# Nanobody variants against a PTS EIIA type-2 domain-containing protein

Target, from Companilactobacillus: MEILDLLNKNQMDFNIDAKSQIEVIRDMAQMFLKDGVITDVDKYVESVMEREKTGTTGVGEGIAIPHGKANVVKTSSIAFAKLNTPVEWDALDGKKVSMVFMLSIPGGSESKEHLRVLSLLAQSLMDDDVIDALKVAETKDDIINIFKDKEITE

Starting nanobody, numbered sequentially: QLQLQESGPGLVKPSETLSLTCTVSGGSTSDKKYGWGWIRQPPGKGLEWIGHILGNGYRFYEPSLENRVTISVDTSKNQFSLKLSSVTAADTAVYYCARFKGFDYADHRGQGTLVTVSS

This is the structural model for those sequences.
């Protein structure tokens, strides 16, 4: 499975007003709930926060990739948010986060495919061309197109 | 030009820690475009991804190993390492260090070193 297989325009919001990490994650989980990706916001958020305890998902340059594996997740999906106000995330580079890609992972699934997607996402998000394009992206199609044109092999 | 060379003990006792180092030449472990990590091949089996660390420090490990594995980078020596604790005979394998571009796509790897777990 690839990033584009999971990236869903119904789960993109360019105007998130949350003021803390957990509020951001909860707001994004509501998008998952609305689209039937998860069945319980509180249990999903708990799984994401448990994952955050093992190490930050703030990969740098104002970007985070929170993720949670739980039985309340019905399908794998990636949600995207731009935050109106940067939020503290204990990121690897010490910067606050303003863009978030959140991955849902079904409980009991084989973890290797989701680790593949997370690694590809994290590695793409270190590419300066991708970061620059994300910073100026204004539409849901802009986000999709960034990942359509991305080549990983050199 | 890029070369990866494994080093470390070839024999490890059960319950101890397997420890390997990879020395990188012709490239840099601080290059953010790549991951650095380890693959192994148990006798008579295919290649198994162990994990890798990205240039910014973000780590990915095989879920069945994640409680026993640590991958580290020493950029001052241009080296990265594997520690696998509490080994058993099932951890006997040829271990390869590797450079990753994308998930589990090692575009370069070392010659490999056999590590045998035996009492």
């Amino acid at each position: 499975m690839e990033i584009l297989d999971l990236l869903n325009k119904n789960q993109m919001d360019f105007n998130i007003d949350a003021k803390s990490q957990i509020e951001v994650i909860r707001d994004m989980a509501q998008m998952f709930l609305k689209d039937g990706v998860i069945t319980d916001v509180d249990k999903y958020v708990e799984s994401v926060m448990e994952r955050e305890k093992t190490g930050t998902t703030g990969v740098g340059e104002g970007i985070a990739i929170p993720h949670g594996k739980a039985n309340v997740v019905k399908t794998s999906s990636i949600a995207f948010a731009k935050l109106n106000t940067p939020v503290e995330w204990d990121a690897l580079d010490g910067k606050k986060v303003s863009m978030v890609f959140m991955l849902s992972i079904p409980g009991g699934s084989e973890s290797k495919e989701h680790l593949r997607v997370l690694s590809l996402l994290a590695q793409s998000l270190m590419d300066d061309d991708v970061i620059d394009a994300l910073k100026v992206a204004e539409t849901k199609d802009d986000i999709i197109n960034i990942f359509k044109d991305k080549e990983i092999t050199e | 030009q890029l070369q990866l060379q494994e080093s470390g003990p070839g024999l490890v006792k059960p319950s101890e820690t397997l420890s390997l180092t990879c020395t990188v030449s012709g490239g840099s472990t601080s290059d953010k475009k790549y991951g650095w990590g380890w693959i192994r091949q148990p006798p008579g089996k295919g290649l198994e991804w162990i994990g890798h660390i990205l240039g910014n420090g973000y780590r990915f490990y095989e879920p069945s190993l994640e409680n026993r594995v640590t991958i580290s980078v020493d950029t001052s020596k241009n080296q990265f390492s594997l520690k696998l604790s509490s080994v058993t005979a099932a951890d006997t394998a040829v271990y390869y260090c590797a450079r990753f571009k994308g998930f589990d796509y090692a575009d370069h790897r070392g010659q490999g070193t056999l590590v045998t777990v035996s009492s």

All structures and effects here are computed predictions, and none has been confirmed by experiment.

## 1. G57→F, F60→T

Evaluated G57→F with F60→T, both in CDR2. This variant is predicted to bind far more weakly than the starting design, which remains the current lead. Binder F60 rests against target helix residues L118, S119 and A122, while binder G57 grazes target L92. The variant has no reliable pose. Lost aromatic packing, added bulk at 57, or both could be responsible.

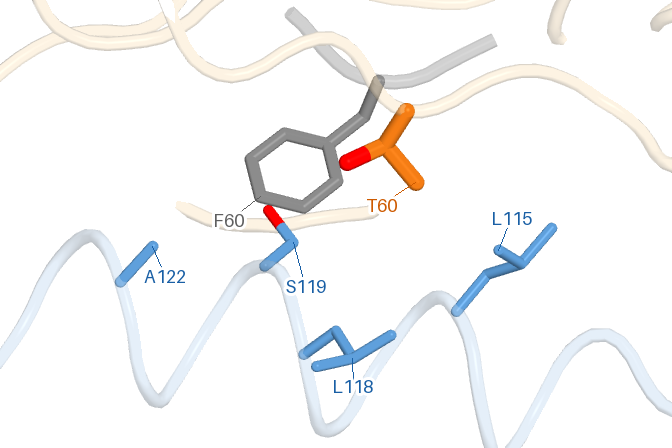
F60→T, with the old side chain in gray, the new in orange, and target L115, L118, S119 and A122 in blue. Only one of the repeated predictions is pictured each time, with dashes for its possible hydrogen bonds; the text goes by what most predictions agree on, which may be fewer bonds.

## 2. L54→W, N56→E

The L54→W, N56→E variant should bind far less tightly than the current lead and is dropped. In CDR2, L54 covers target A122 and M126, and binder N56 touches that methionine while hydrogen-bonding to the target V59 backbone. The variant cannot be placed confidently. Either larger side chain may fit poorly here.

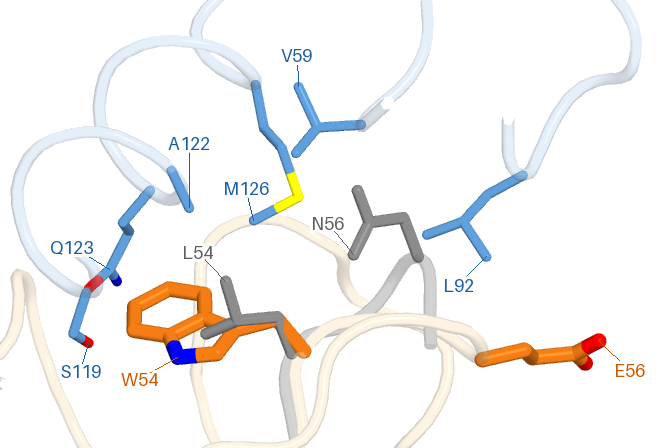
L54→W and N56→E, overlaid on the earlier pose, with target V59, A122 and M126.

## 3. F103→V

Predicted effect on affinity of F103→V: beneficial, making this variant the current lead. In CDR3, phenylalanine spans target K112, L115, R116 and S119, whereas valine meets only L115 and R116. Elsewhere, binder K32 and L54 gain packing against target M126 and Q123, respectively. Binder K33 loses its backbone hydrogen bond to target Q123, and binder P63 leaves target S111. The smaller hydrophobic residue may let the nanobody settle better against the helix.

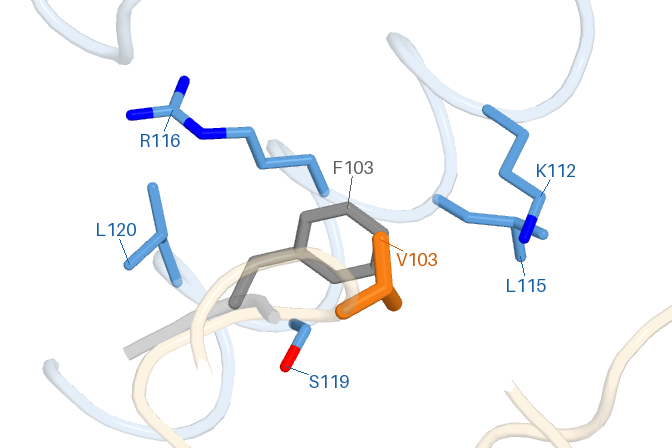
F103→V beside target K112, L115, R116 and S119.

## 4. N56→I

Following N56→I, predicted affinity decreases relative to the current lead, so asparagine stays. Isoleucine reaches target L92 but gives up target M126 and the hydrogen bond to the target V59 backbone, which a hydrocarbon side chain cannot make. Gains elsewhere, including a salt bridge from binder D104 to target R116, apparently do not compensate.

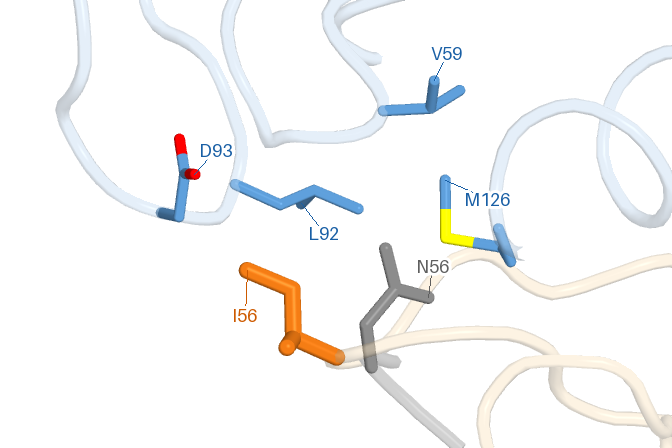
N56→I beside target V59, L92 and M126.

## 5. Y34→T, N56→D

Evaluated Y34→T with N56→D. Modelled binding is much weaker than for the current lead, and neither mutation is kept. Binder Y34, in CDR1, only brushes target Q123, and the variant has no dependable pose. Aspartate lacks asparagine's hydrogen-bond donor, which the target V59 backbone may need, but the mutation at 34 could also contribute.

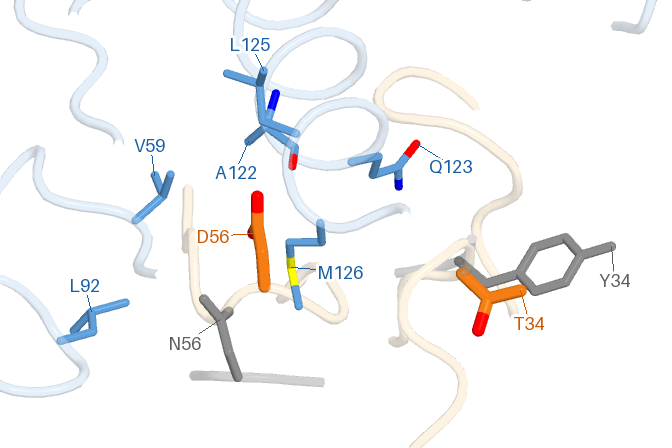
Y34→T and N56→D, overlaid on the earlier pose, with target V59, Q123 and M126.

## 6. D104→Y

The D104→Y variant should bind much less tightly than the current lead and is set aside. Binder D104, in CDR3, only lightly contacts target K112 and R116. Tyrosine lies against that lysine but removes a negative charge beside these basic residues. The charge probably matters more than the added packing.

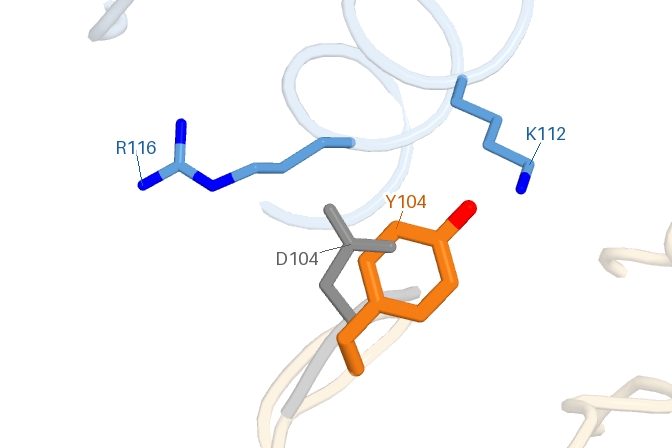
D104→Y beside target K112 and R116.

## 7. F60→N

Expected effect on affinity of F60→N: strongly detrimental, leaving the current lead unchanged. Without the ring that covers target L118, S119 and A122, no convincing pose emerges. This mutation isolates binder position 60 and suggests that a small polar side chain cannot replace its hydrophobic packing, consistent with variant 1.

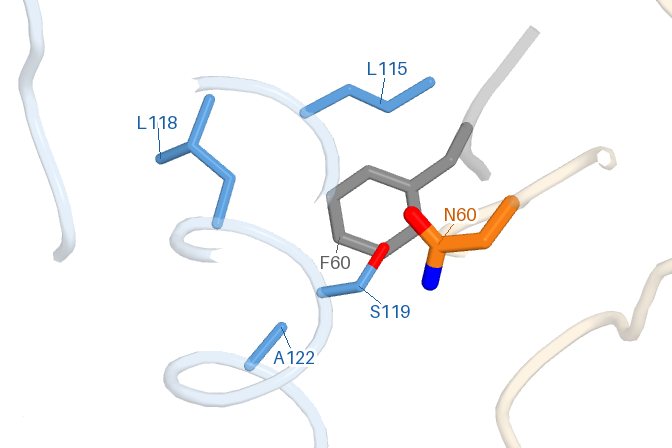
F60→N beside target L115, L118, S119 and A122.

## 8. Y58→A

Following Y58→A, computed affinity falls far below that of the current lead, so tyrosine stays. This CDR2 residue hydrogen-bonds to target R51 and nestles among target loop residues T57, V59, I65 and L92. Alanine offers neither ring nor hydroxyl, and the variant's placement is uncertain, suggesting a lost anchor.

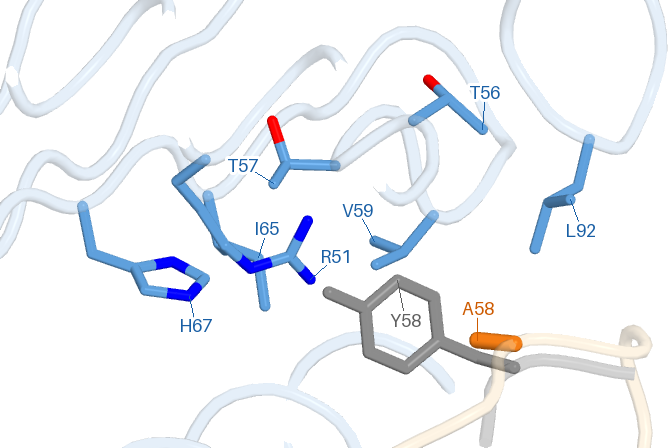
Y58→A among target R51, T57, V59, I65 and L92.

## 9. N56→T, V103→F

Evaluated N56→T with V103→F. This variant is predicted to bind more weakly than the current lead and is dropped. Threonine still touches target M126 but loses the bond to the target V59 backbone, and binder L54 no longer meets that methionine. Phenylalanine regains target K112 and S119. Since it reverses the favorable mutation of variant 3, threonine's own effect is unclear.

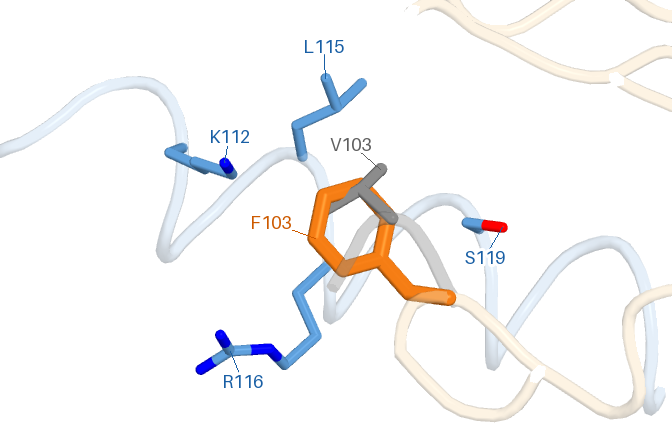
V103→F beside target K112, L115, R116 and S119.

## 10. Y34→I, L54→D

The Y34→I, L54→D variant should bind far less tightly than the current lead and is not carried forward. Binder L54 sits against target A122, Q123 and M126, while binder Y34 is peripheral. No trustworthy pose is obtained. A charge on this largely nonpolar patch is plausibly costly, although neither mutation is tested alone.

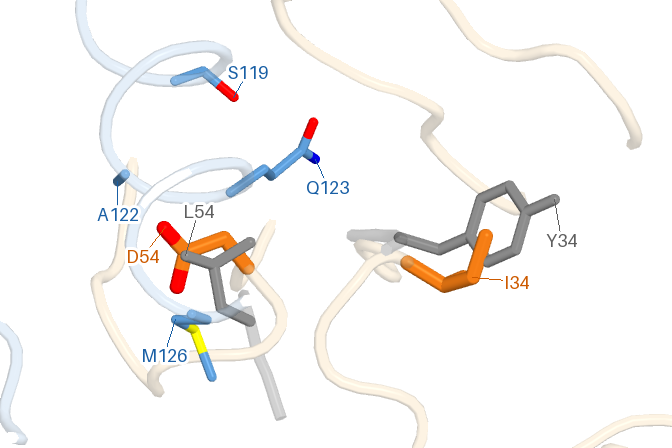
Y34→I and L54→D, overlaid on the earlier pose, with target A122, Q123 and M126.

## 11. D104→G

Predicted effect on affinity of D104→G: strongly detrimental, so the current lead stands. Glycine makes no lasting target contact, whereas aspartate lies near target K112 and R116. Both a bulky and a minimal neutral replacement fare poorly, supporting an electrostatic role for binder D104.

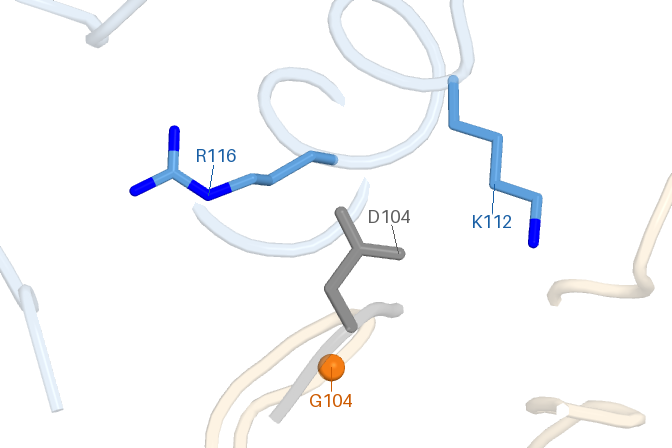
D104→G beside target K112 and R116.

## 12. F100→E, Y105→D

Following F100→E and Y105→D in CDR3, predicted affinity increases greatly, and this variant becomes the current lead. Neither new residue contacts the target consistently, and the backbone hydrogen bond from binder position 100 to target Q123 disappears. Hydrogen bonds form elsewhere: binder K32 to the target M126 backbone, the binder K33 backbone to target Q123, and binder Y58 to the target T56 backbone. The benefit may be indirect, through loop shape or overall charge, and cannot be assigned to either mutation.

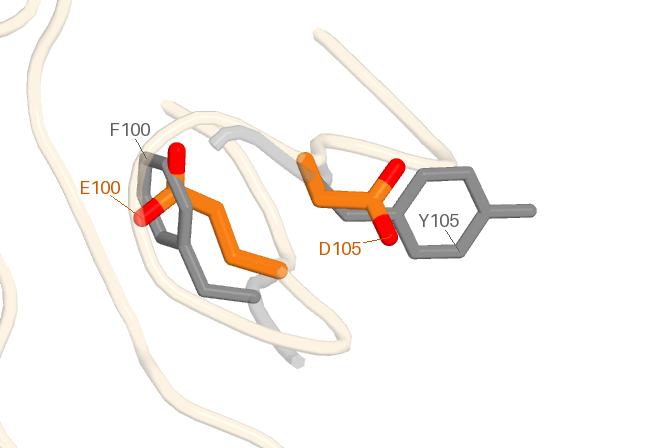
F100→E and Y105→D, with no target residue near enough to draw.

## 13. V103→I

Evaluated V103→I. Modelled binding is weaker than for the current lead, so valine stays. Binder V103 now meets target K112, L115 and R116, and isoleucine adds target S119. Phenylalanine also reaches that serine and also trails valine, suggesting limited room here.

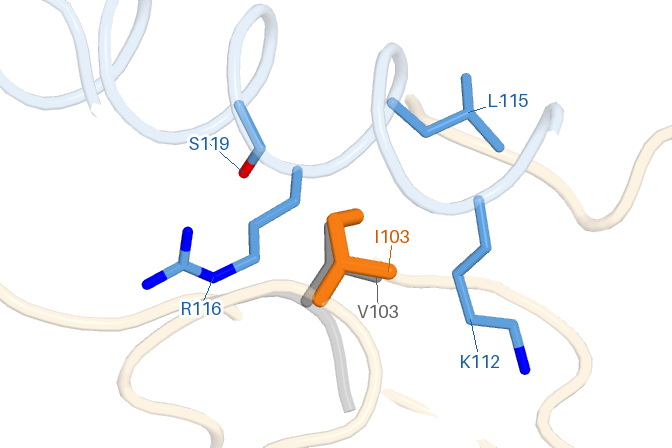
V103→I beside target K112, L115, R116 and S119.

## 14. G55→S

The G55→S variant should bind more tightly than the current lead and replaces it. Glycine and serine alike merely skim target M126, so the contacts do not explain the gain. Serine might steady CDR2 by restricting its backbone.

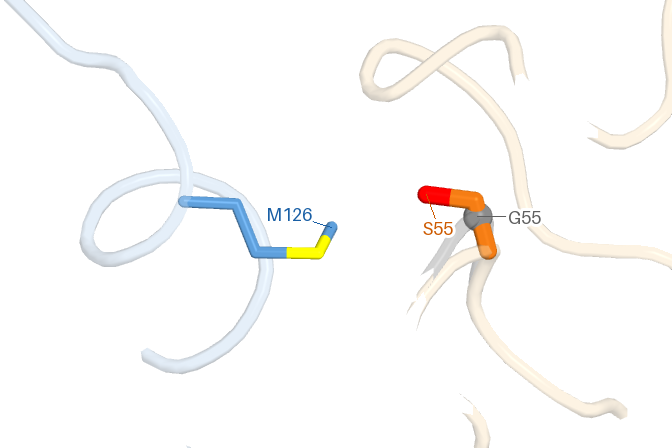
G55→S beside target M126.

## 15. N56→V, V103→D

Expected effect on affinity of N56→V with V103→D: strongly detrimental, and the current lead is retained. Binder V56 keeps target M126 but loses the bond to the target V59 backbone. Binder D103 contacts target R116 and L120, abandoning K112 and L115. Binder K32 and Y58 also lose their hydrogen bonds to the target backbone. Either mutation could account for the decline.

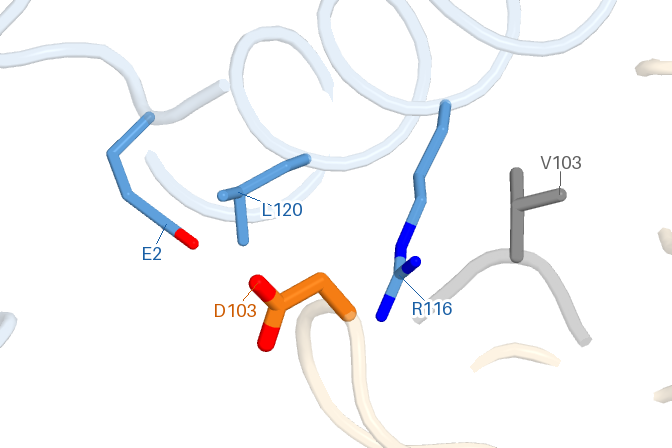
V103→D, with the earlier binder overlaid on the new pose, beside target E2, R116 and L120.

## Final design and what the predictions favor

Variant 14 is the best overall. It carries G55→S, F100→E, F103→V and Y105→D, has a confidently modelled interface, and is predicted to bind far more strongly than the start.

Final sequence: QLQLQESGPGLVKPSETLSLTCTVSGGSTSDKKYGWGWIRQPPGKGLEWIGHILSNGYRFYEPSLENRVTISVDTSKNQFSLKLSSVTAADTAVYYCAREKGVDDADHRGQGTLVTVSS

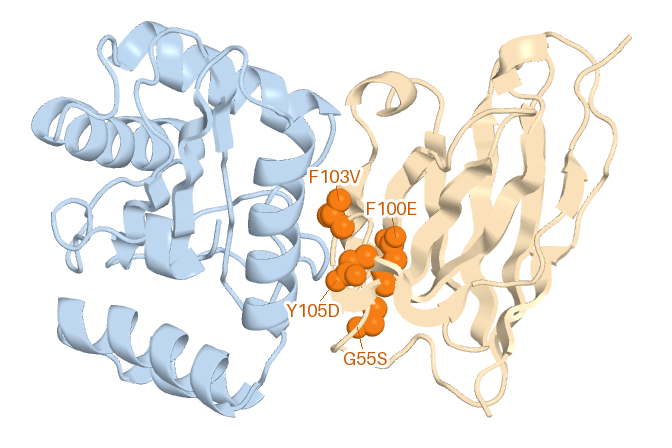
The final complex, with the target in pale blue, the binder in pale orange, and side chains that differ from the start as orange spheres.

The predictions favor aromatic anchors in binder CDR2: Y58 against the target loops and R51, and F60 against target L118, S119 and A122. They also favor an amide at binder 56 to bond with the target V59 backbone, and serine over glycine at binder 55. Leucine at binder 54 appears suitable, though only paired mutations test it.

In CDR3, they favor compact, hydrophobic V103 and acidic D104 facing the target surface around K112, L115 and R116. Binder E100 and D105 help as a pair, without steady target contact.

They disfavor shrinking the binder's aromatic anchors, losing the hydrogen bond at 56, enlarging 103 beyond valine, and removing the charge at 104.